User: The target is 7-carboxy-7-deazaguanine synthase (QueE) from Hyperthermus butylicus: MSRSARRKTSALNTVLRVVEVFASIQGEGPFTGTYSVFVRLAGCNLRCPFCDTRYAWSLEAGKPLGVEELVEEIARYEPSLVVITGGEPLLQRHPLNSLVEGLESLGLRVQLETNGILPAPARDEQLWRVYHVVSPKDVPVRVPGAKLHPSWVDYARATGRAWFKFLVANEQHVREVAEYVAKLGIPRSRVYIMPLTPEKLDMKELLELHSRIASLAVKWRLNFSPRLHLLVQLP

The starting design is a 99-residue minibinder: SEFLRLAKVYQRAAERALRKGDYEKAVYYLYLVAELALEKGDLELAIEYLEKAAEIAQRANLRELEARVYELLARVYEALGDKEKAEEYRRKAEEIREG

Folding the sequences together gives this model.
């Protein structure tokens, strides 16, 4: 009986640390409104003061799941989109590529959410073929250590599969975003501004914040991202 | 009035965060209120919220946020024409970032 090779290979390369798996609507960015399954991976390389998923910061917050089991769980939801988020999913890059391979073999469309600190996918990675929404945290919110890796701009240009989404609270933030993307050569068509949204706002507060930031998006000729799941009271 | 409605959203969020003991979020939301006040030229209101944010950040040992609060205070005092206070707050922020 072959004892070591199968066990070693399976254990090291096919396990992800997963905080939660759930069905909802993609509420943000270019795929807003899509019936989605969310996979929240453990671990983050940032400690943003406004983070509302702090429970995913530690790698130990995730439970180890085999990639094959995870693909089966995701498939049972029959999603139109699989959203991989976290923490920072690229901290688990190698098993993440295995997950993407499994999902794509079933014809499932995949989108990654990343803070963009770690490099964009290489051409030989399964992640090269999926969609990415990159949310830099260096501008305007200026989280320490949050520098966007320059490869994301190159990746977006080469593939057309990356968009950049920025949290903003006021017009000065929007001005800073506009200057930042212009300096990096990111076209406006790939840029979203999204309201920096505190927890537990009532509907009037949510609409007020959305209205203001949407008006700024129009004024500055940028795309607007809602927090649609909050407006319709979904996770 | 649009400014006031937005400022109230973040101010109420800061109050909720304080009640939960989430001082980091509270300071950050007070900081956003101050940014809105500065955007509208209400420098006195900006100082009021930033002083409250600084007090909370200092007591909760939130050094990075404390430095950011001092940086914005320096900008507000620069807008007031008080170069001495502006330099004082820039130095305080720099001391935290260097330590």
């Amino acid at each position: 009986m072959s004892r070591s090779a199968r066990r070693k290979t399976s254990a090291l390369n096919t396990v992800l640390r997963v905080v939660e798996v759930f069905a909802s609507i993609q509420g943000e960015g270019p795929f807003t409104g899509t019936y989605s399954v969310f996979v929240r991976l453990a671990g983050c390389n940032l400690r943003c003061p406004f983070c509302d998923t702090r429970y995913a910061w530690s790698l130990e917050a995730g439970k180890p799941l085999g990639v094959e089991e995870l693909v089966e769980e995701i498939a049972r939801y029959e999603p139109s989109l699989v959203v991989i988020t976290g923490g920072e999913p690229l901290l688990q890059r190698h098993p993440l590529n295995s997950l993407v391979e499994g999902l794509e073999s079933l014809g499932l469309r995949v989108q990654l959410e990343t803070n963009g600190i770690l490099p964009a996918p290489a051409r030989d990675e399964q992640l090269w073929r999926v969609y990415h929404v990159v949310s830099p945290k260096d501008v305007p919110v200026r989280v320490p250590g949050a520098k966007l890796h320059p490869s994301w701009v190159d990746y977006a240009r080469a593939t057309g599969r990356a968009w950049f989404k920025f949290l903003v609270a006021n017009e000065q933030h929007v001005r800073e975003v506009a200057e930042y993307v212009a300096k990096l050569g990111i076209p406006r068509s790939r840029v979203y501004i999204m309201p920096l949204t505190p927890e537990k706002l009532d509907m009037k507060e949510l609409l007020e914040l959305h209205s203001r930031i949407a008006s700024l998006a129009v004024k500055w000729r940028l795309n607007f991202s809602p927090r649609l799941h909050l407006l319709v009271q979904l996770p | 009035s649009e400014f006031l409605r937005l400022a109230k959203v973040y101010q109420r969020a800061a109050e909720r965060a304080l009640r939960k003991g989430d001082y980091e979020k509270a300071v950050y939301y007070l900081y956003l209120v101050a940014e809105l006040a500065l955007e509208k030229g209400d420098l006195e209101l900006a100082i009021e919220y930033l002083e409250k944010a600084a007090e909370i950040a200092q007591r909760a040992n939130l050094r990075e946020l404390e430095a950011r609060v001092y940086e914005l205070l320096a900008r507000v005092y620069e807008a007031l024409g008080d170069k001495e206070k502006a330099e004082e707050y820039r130095r305080k922020a720099e001391e935290i970032r260097e330590g």

Where does it sit?

Reply: Binder helix 1 lies against the target's L196–L201 loop and the helix bearing E205, E208, L209 and R212. Binder helix 2 runs from target P49, F50 and R54 to A169, N170 and H173, while helix 4 meets the target's V141–P144 loop. All structures and binding outcomes here are computed, with none measured in an assay.

User: For the first round, is V9I with L18E favourable for binding?

Reply: Yes, the pair is predicted to be favourable and becomes the baseline. On helix 1, I9 keeps valine's contacts with target L201 and E205, and its extra carbon may fill that space better. Position 18 has no lasting target contact either way, though neither edit is tested alone.

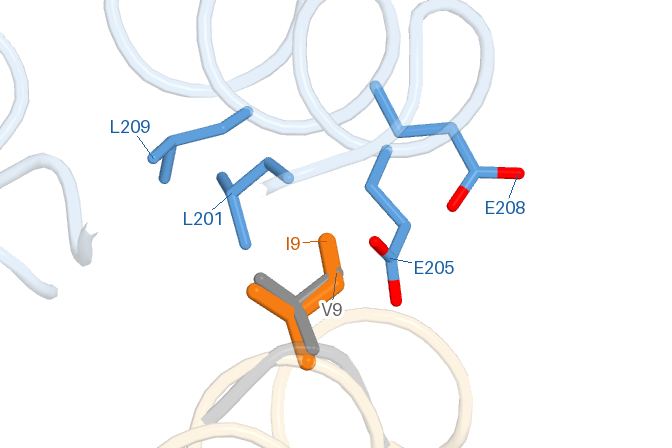
V9I beside target L201, E205, E208 and L209, with the old side chain gray, the new one orange and target residues blue. These views use one predicted model apiece and draw its polar contacts as dashes; the text counts only contacts that most of the models share.

User: If we swap in E18L and E64Y, does the binder hold on any differently?

Reply: Not really; the modelled hold is about the same, so the baseline stays. On helix 4, tyrosine rests against target P144 just as glutamate does. An aromatic ring can suit proline, but it finds no new partner here.

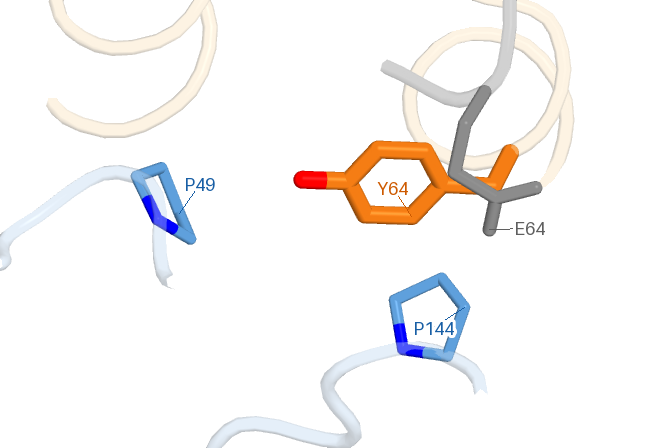
E64Y with target P49 and P144.

User: Does E18L with L36F weaken the interaction?

Reply: Yes, the predicted interaction weakens, and the pair is dropped. On helix 2, F36 touches target N170 as leucine does, but neighbouring binder E35 stops packing against target H173, and binder E2 loses its salt bridge to target R212. The ring may be too bulky beside this polar patch.

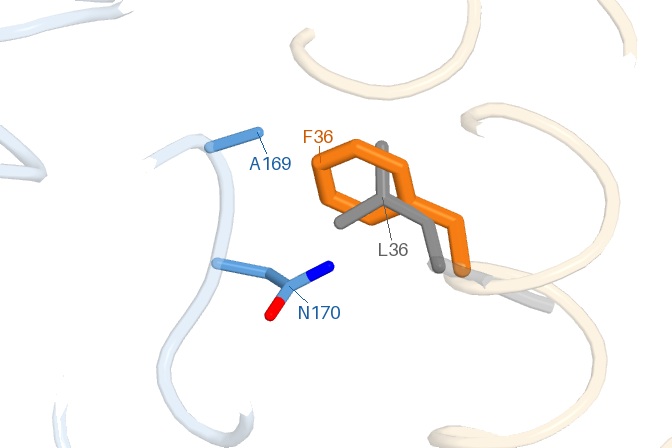
L36F with target A169 and N170.

User: Does E18L with L32I do anything to binding at all?

Reply: Yes, it slightly strengthens predicted binding, so the baseline now carries I9, I32 and the original L18. On helix 2, I32 keeps leucine's contacts with target A169 and L196, while binder Y10 regains contact with target L209. Isoleucine branches closer to the backbone and may fit this hydrophobic patch better, although E18L could contribute.

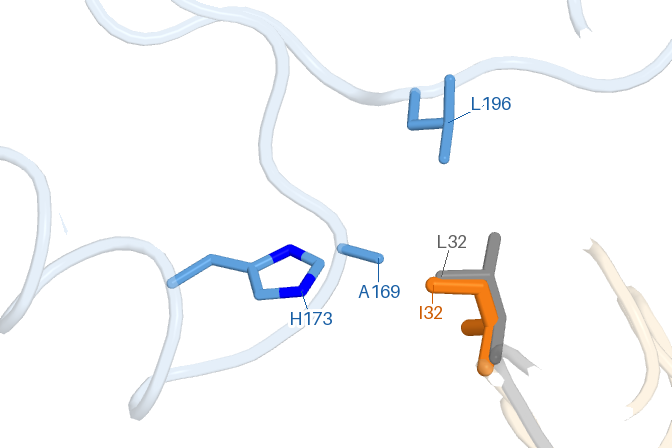
L32I with target A169, H173 and L196.

User: Characterise the binding outcome of I32L with E35D.

Reply: Predicted binding is greatly impaired, and the baseline stands. On helix 2, D35 still hydrogen-bonds to target N170 and H173 but lacks glutamate's packing against H173. L32 keeps the same partners, while binder Y10 loses target L209. Aspartate preserves the charge but is a carbon shorter, so reach may matter here.

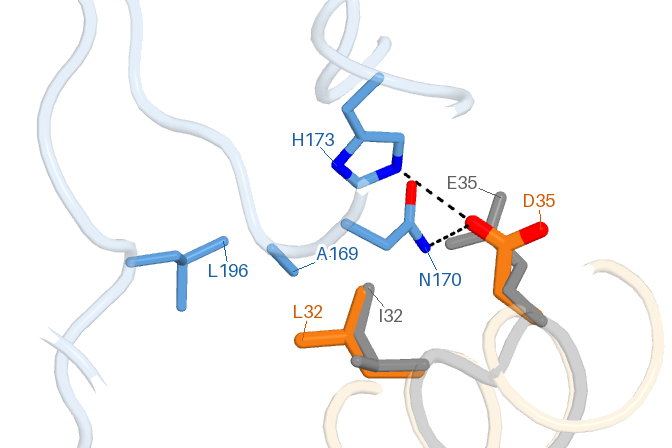
I32L and E35D with target A169, N170, H173 and L196.

User: Is the variant with I32L and L72W going to bind worse?

Reply: Yes, it is expected to bind worse and is set aside. Position 72 on helix 4 makes no consistent target contact, even as tryptophan. Binder I9, Y10 and E35 lose their packing against target E208, L209 and H173 respectively, which suggests a small shift in how the binder sits.

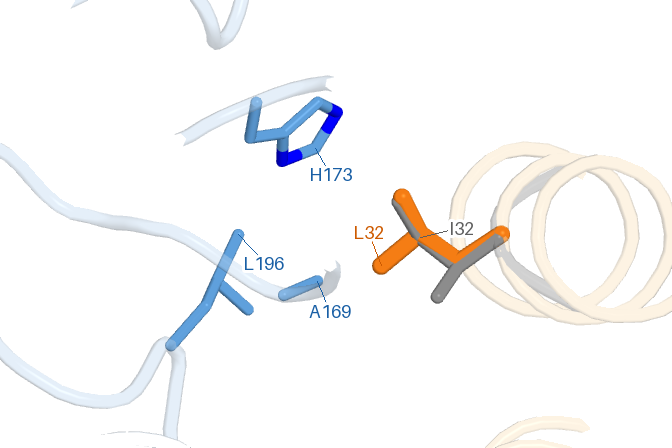
I32L with target A169, H173 and L196.

User: Are V27I, I32L and L38E together a favourable change?

Reply: No, they are modelled as unfavourable, and none is kept. Positions 27 and 38 on helix 2 stay off the interface, yet binder I9, Y10 and E24 lose touch with target E208, L209 and P49 respectively. Replacing a leucine with a charged residue might disturb the binder's own packing, but this round cannot separate the edits.

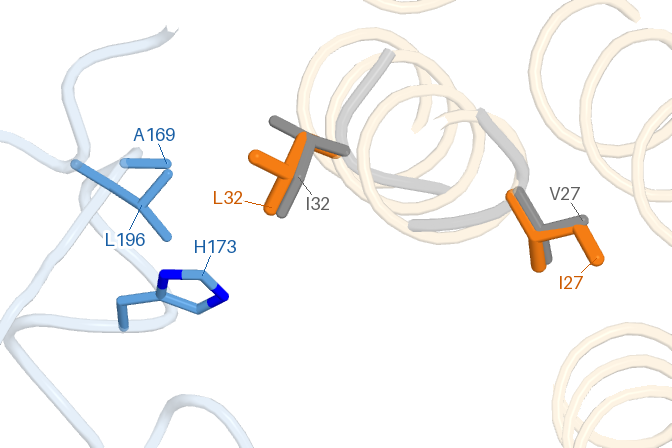
I32L and V27I with target A169, H173 and L196.

User: With I32M alone, does the binder hold on differently?

Reply: Yes, its predicted hold loosens, so I32 stays. Methionine leaves target A169 and L196 for H173, and binder E35 loses its hydrogen bond to target N170. The longer, flexible chain seems to abandon the hydrophobic patch and unsettle the polar contacts next to it.

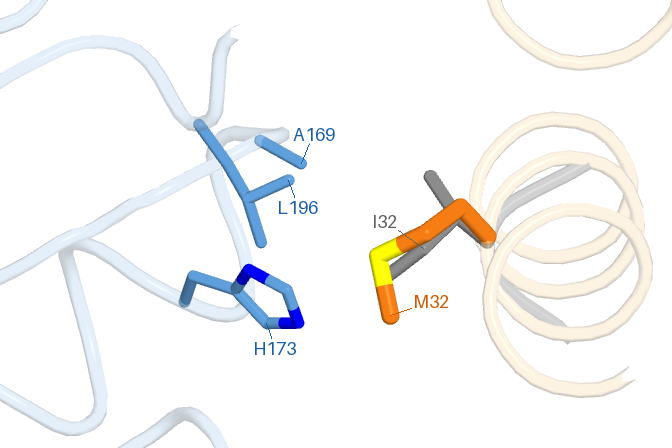
I32M with target A169, H173 and L196.

User: Do K8E, L18E and I32L weaken the interaction?

Reply: Yes, slightly in the prediction, leaving the baseline unchanged. Positions 8 and 18 on helix 1 do not engage the target, and L32 still meets target A169 and L196. Salt bridges shift: binder E2 and R5 lose theirs to target R212 and E208, while binder K20 and E24 gain them with target E199 and R54. Binder Y10 again loses target L209.

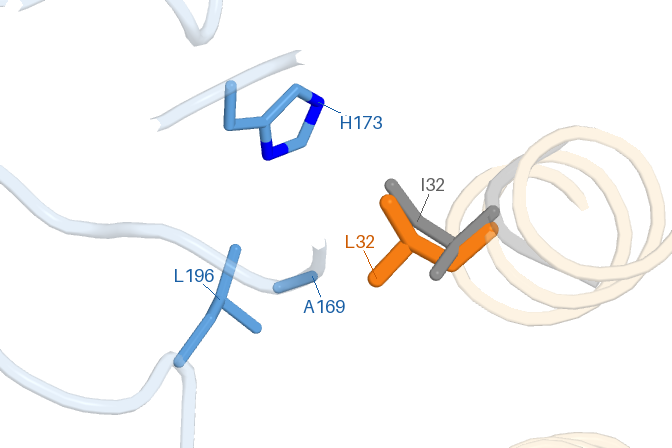
I32L beside target A169, H173 and L196.

User: Do E24D, R68L and E71D do anything to binding?

Reply: Yes, they strengthen computed binding, and all three join the baseline. On helix 2, D24 keeps the contact with target P49 and forms a salt bridge to target R54, which binder D22 gives up. On helix 4, L68 forfeits arginine's hydrogen bond to the target's V141 backbone but still lies against target R142, now without a positive charge of its own. Relieving that repulsion plausibly helps, though no edit is isolated. Position 71 has no stable target contact before or after.

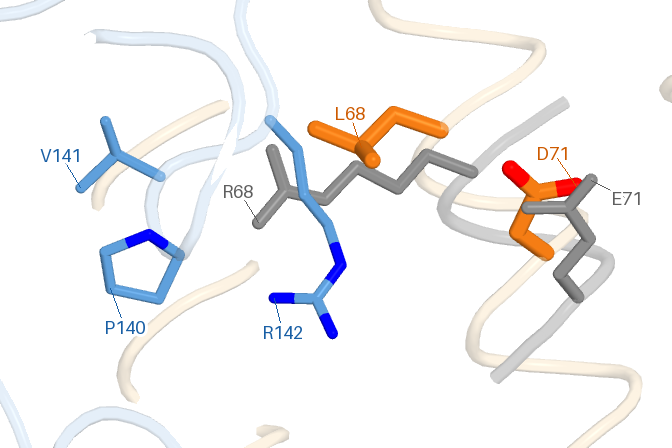
R68L and E71D with target P140, V141 and R142.

User: How would you characterise binding with D24H?

Reply: Essentially unchanged in the prediction, so D24 remains. Histidine keeps the contact with target P49 but loses the salt bridge to target R54, which binder D22 takes back. That exchange may compensate, and it suggests the bridge need not come from position 24.

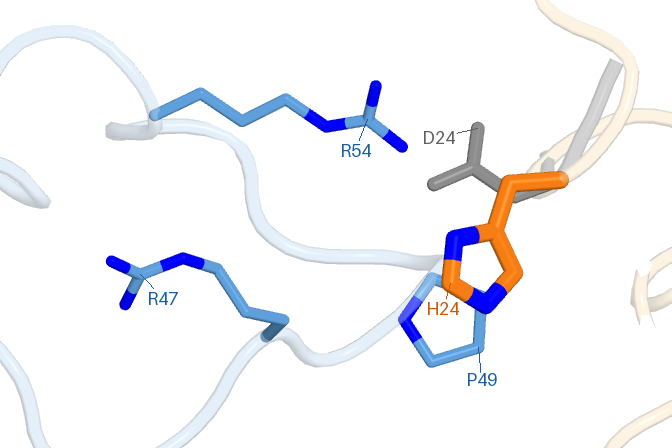
D24H with target R47, P49 and R54.

User: Will the variant with K8E, E15K and I32L bind worse?

Reply: Yes, it is predicted to bind slightly worse and is not carried forward. Both charge reversals lie on helix 1, with no regular target contact. L32 keeps isoleucine's partners, but binder Y10 no longer packs against target L196 and L209, which may account for the small loss.

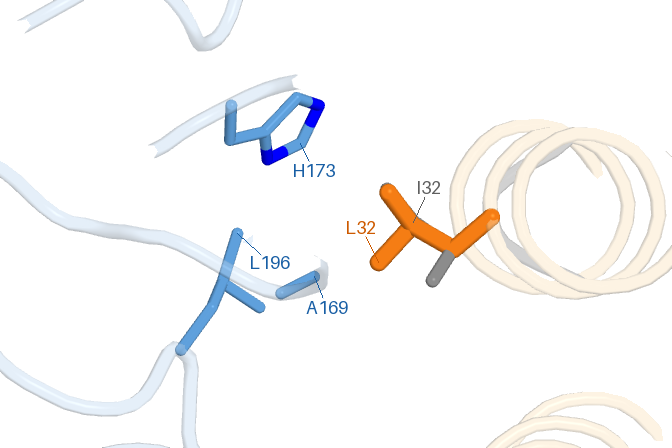
I32L near target A169, H173 and L196.

User: Is combining I32L, L68R and D71E favourable?

Reply: No, the computed effect is unfavourable, and the baseline holds. R68 hydrogen-bonds to the backbone of target V141 and R142, and E71 stays out of contact. Meanwhile, with L32 present, binder Y10 loses its packing against target L196 and L209. The added hydrogen bonds apparently do not make up for what is lost.

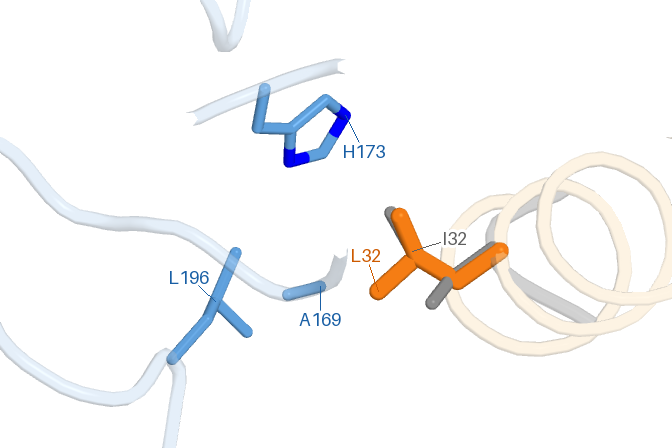
I32L alongside target A169, H173 and L196.

User: If we swap in D24E, I32L and L68R, does the hold change?

Reply: Yes, the modelled hold is far weaker, so these edits are discarded. E24 only grazes target P49 and loses the bridge to target R54. R68 makes its backbone hydrogen bonds but brings positive charge close to target R142, and binder Y10 loses the same packing as in the previous round. Since histidine is tolerated at 24, fading contact with P49 may matter more than the missing bridge.

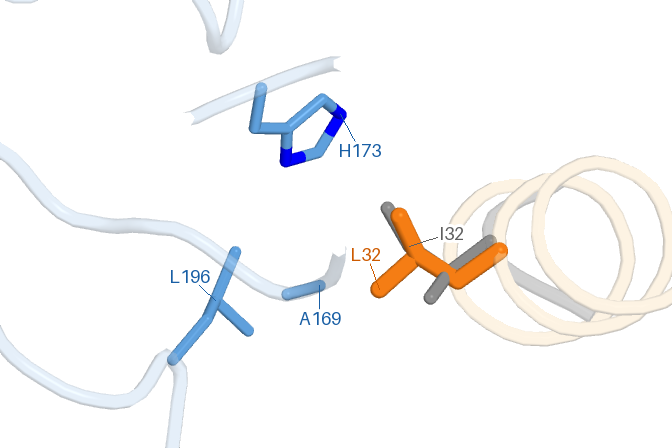
I32L shown with target A169, H173 and L196.

User: Which design is best overall?

Reply: The design from round ten, carrying V9I, E24D, L32I, R68L and E71D, is predicted to bind far better than the start. Its sequence is: SEFLRLAKIYQRAAERALRKGDYDKAVYYLYIVAELALEKGDLELAIEYLEKAAEIAQRANLRELEALVYDLLARVYEALGDKEKAEEYRRKAEEIREG

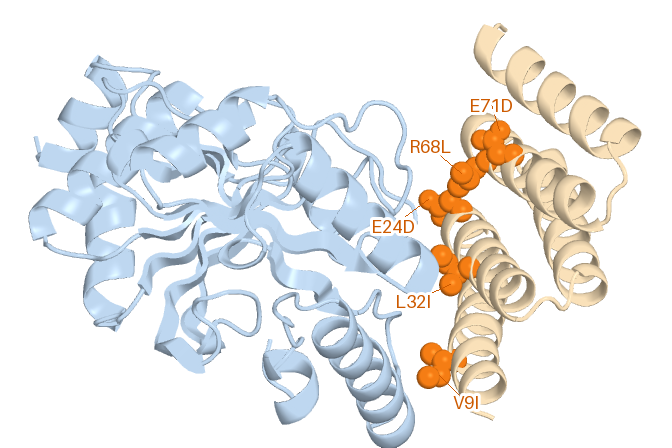
The whole final complex, with the target pale blue, the binder pale orange and side chains that differ from the start as orange spheres.

User: What does this target want from a binder?

Reply: The predictions favour a closely fitted hydrophobic centre: isoleucine at binder position 9 against target L201, E205 and E208, and isoleucine at 32 against target A169 and L196. Binder Y10, Y28 and Y29 add aromatic packing, while binder R5, R12 and K20 pair with target glutamates, though none of these six is varied.

Around that centre, they favour glutamate at 35 reaching target N170 and H173, uncharged leucine at 68 beside target R142, and aspartate or histidine at 24 against target P49.

The clearest thing to avoid is methionine at 32. Leucine at 32, aspartate at 35, arginine at 68 and large rings at 36 or 72 also accompany weaker predicted binding, but always alongside other edits, so their individual costs are less certain.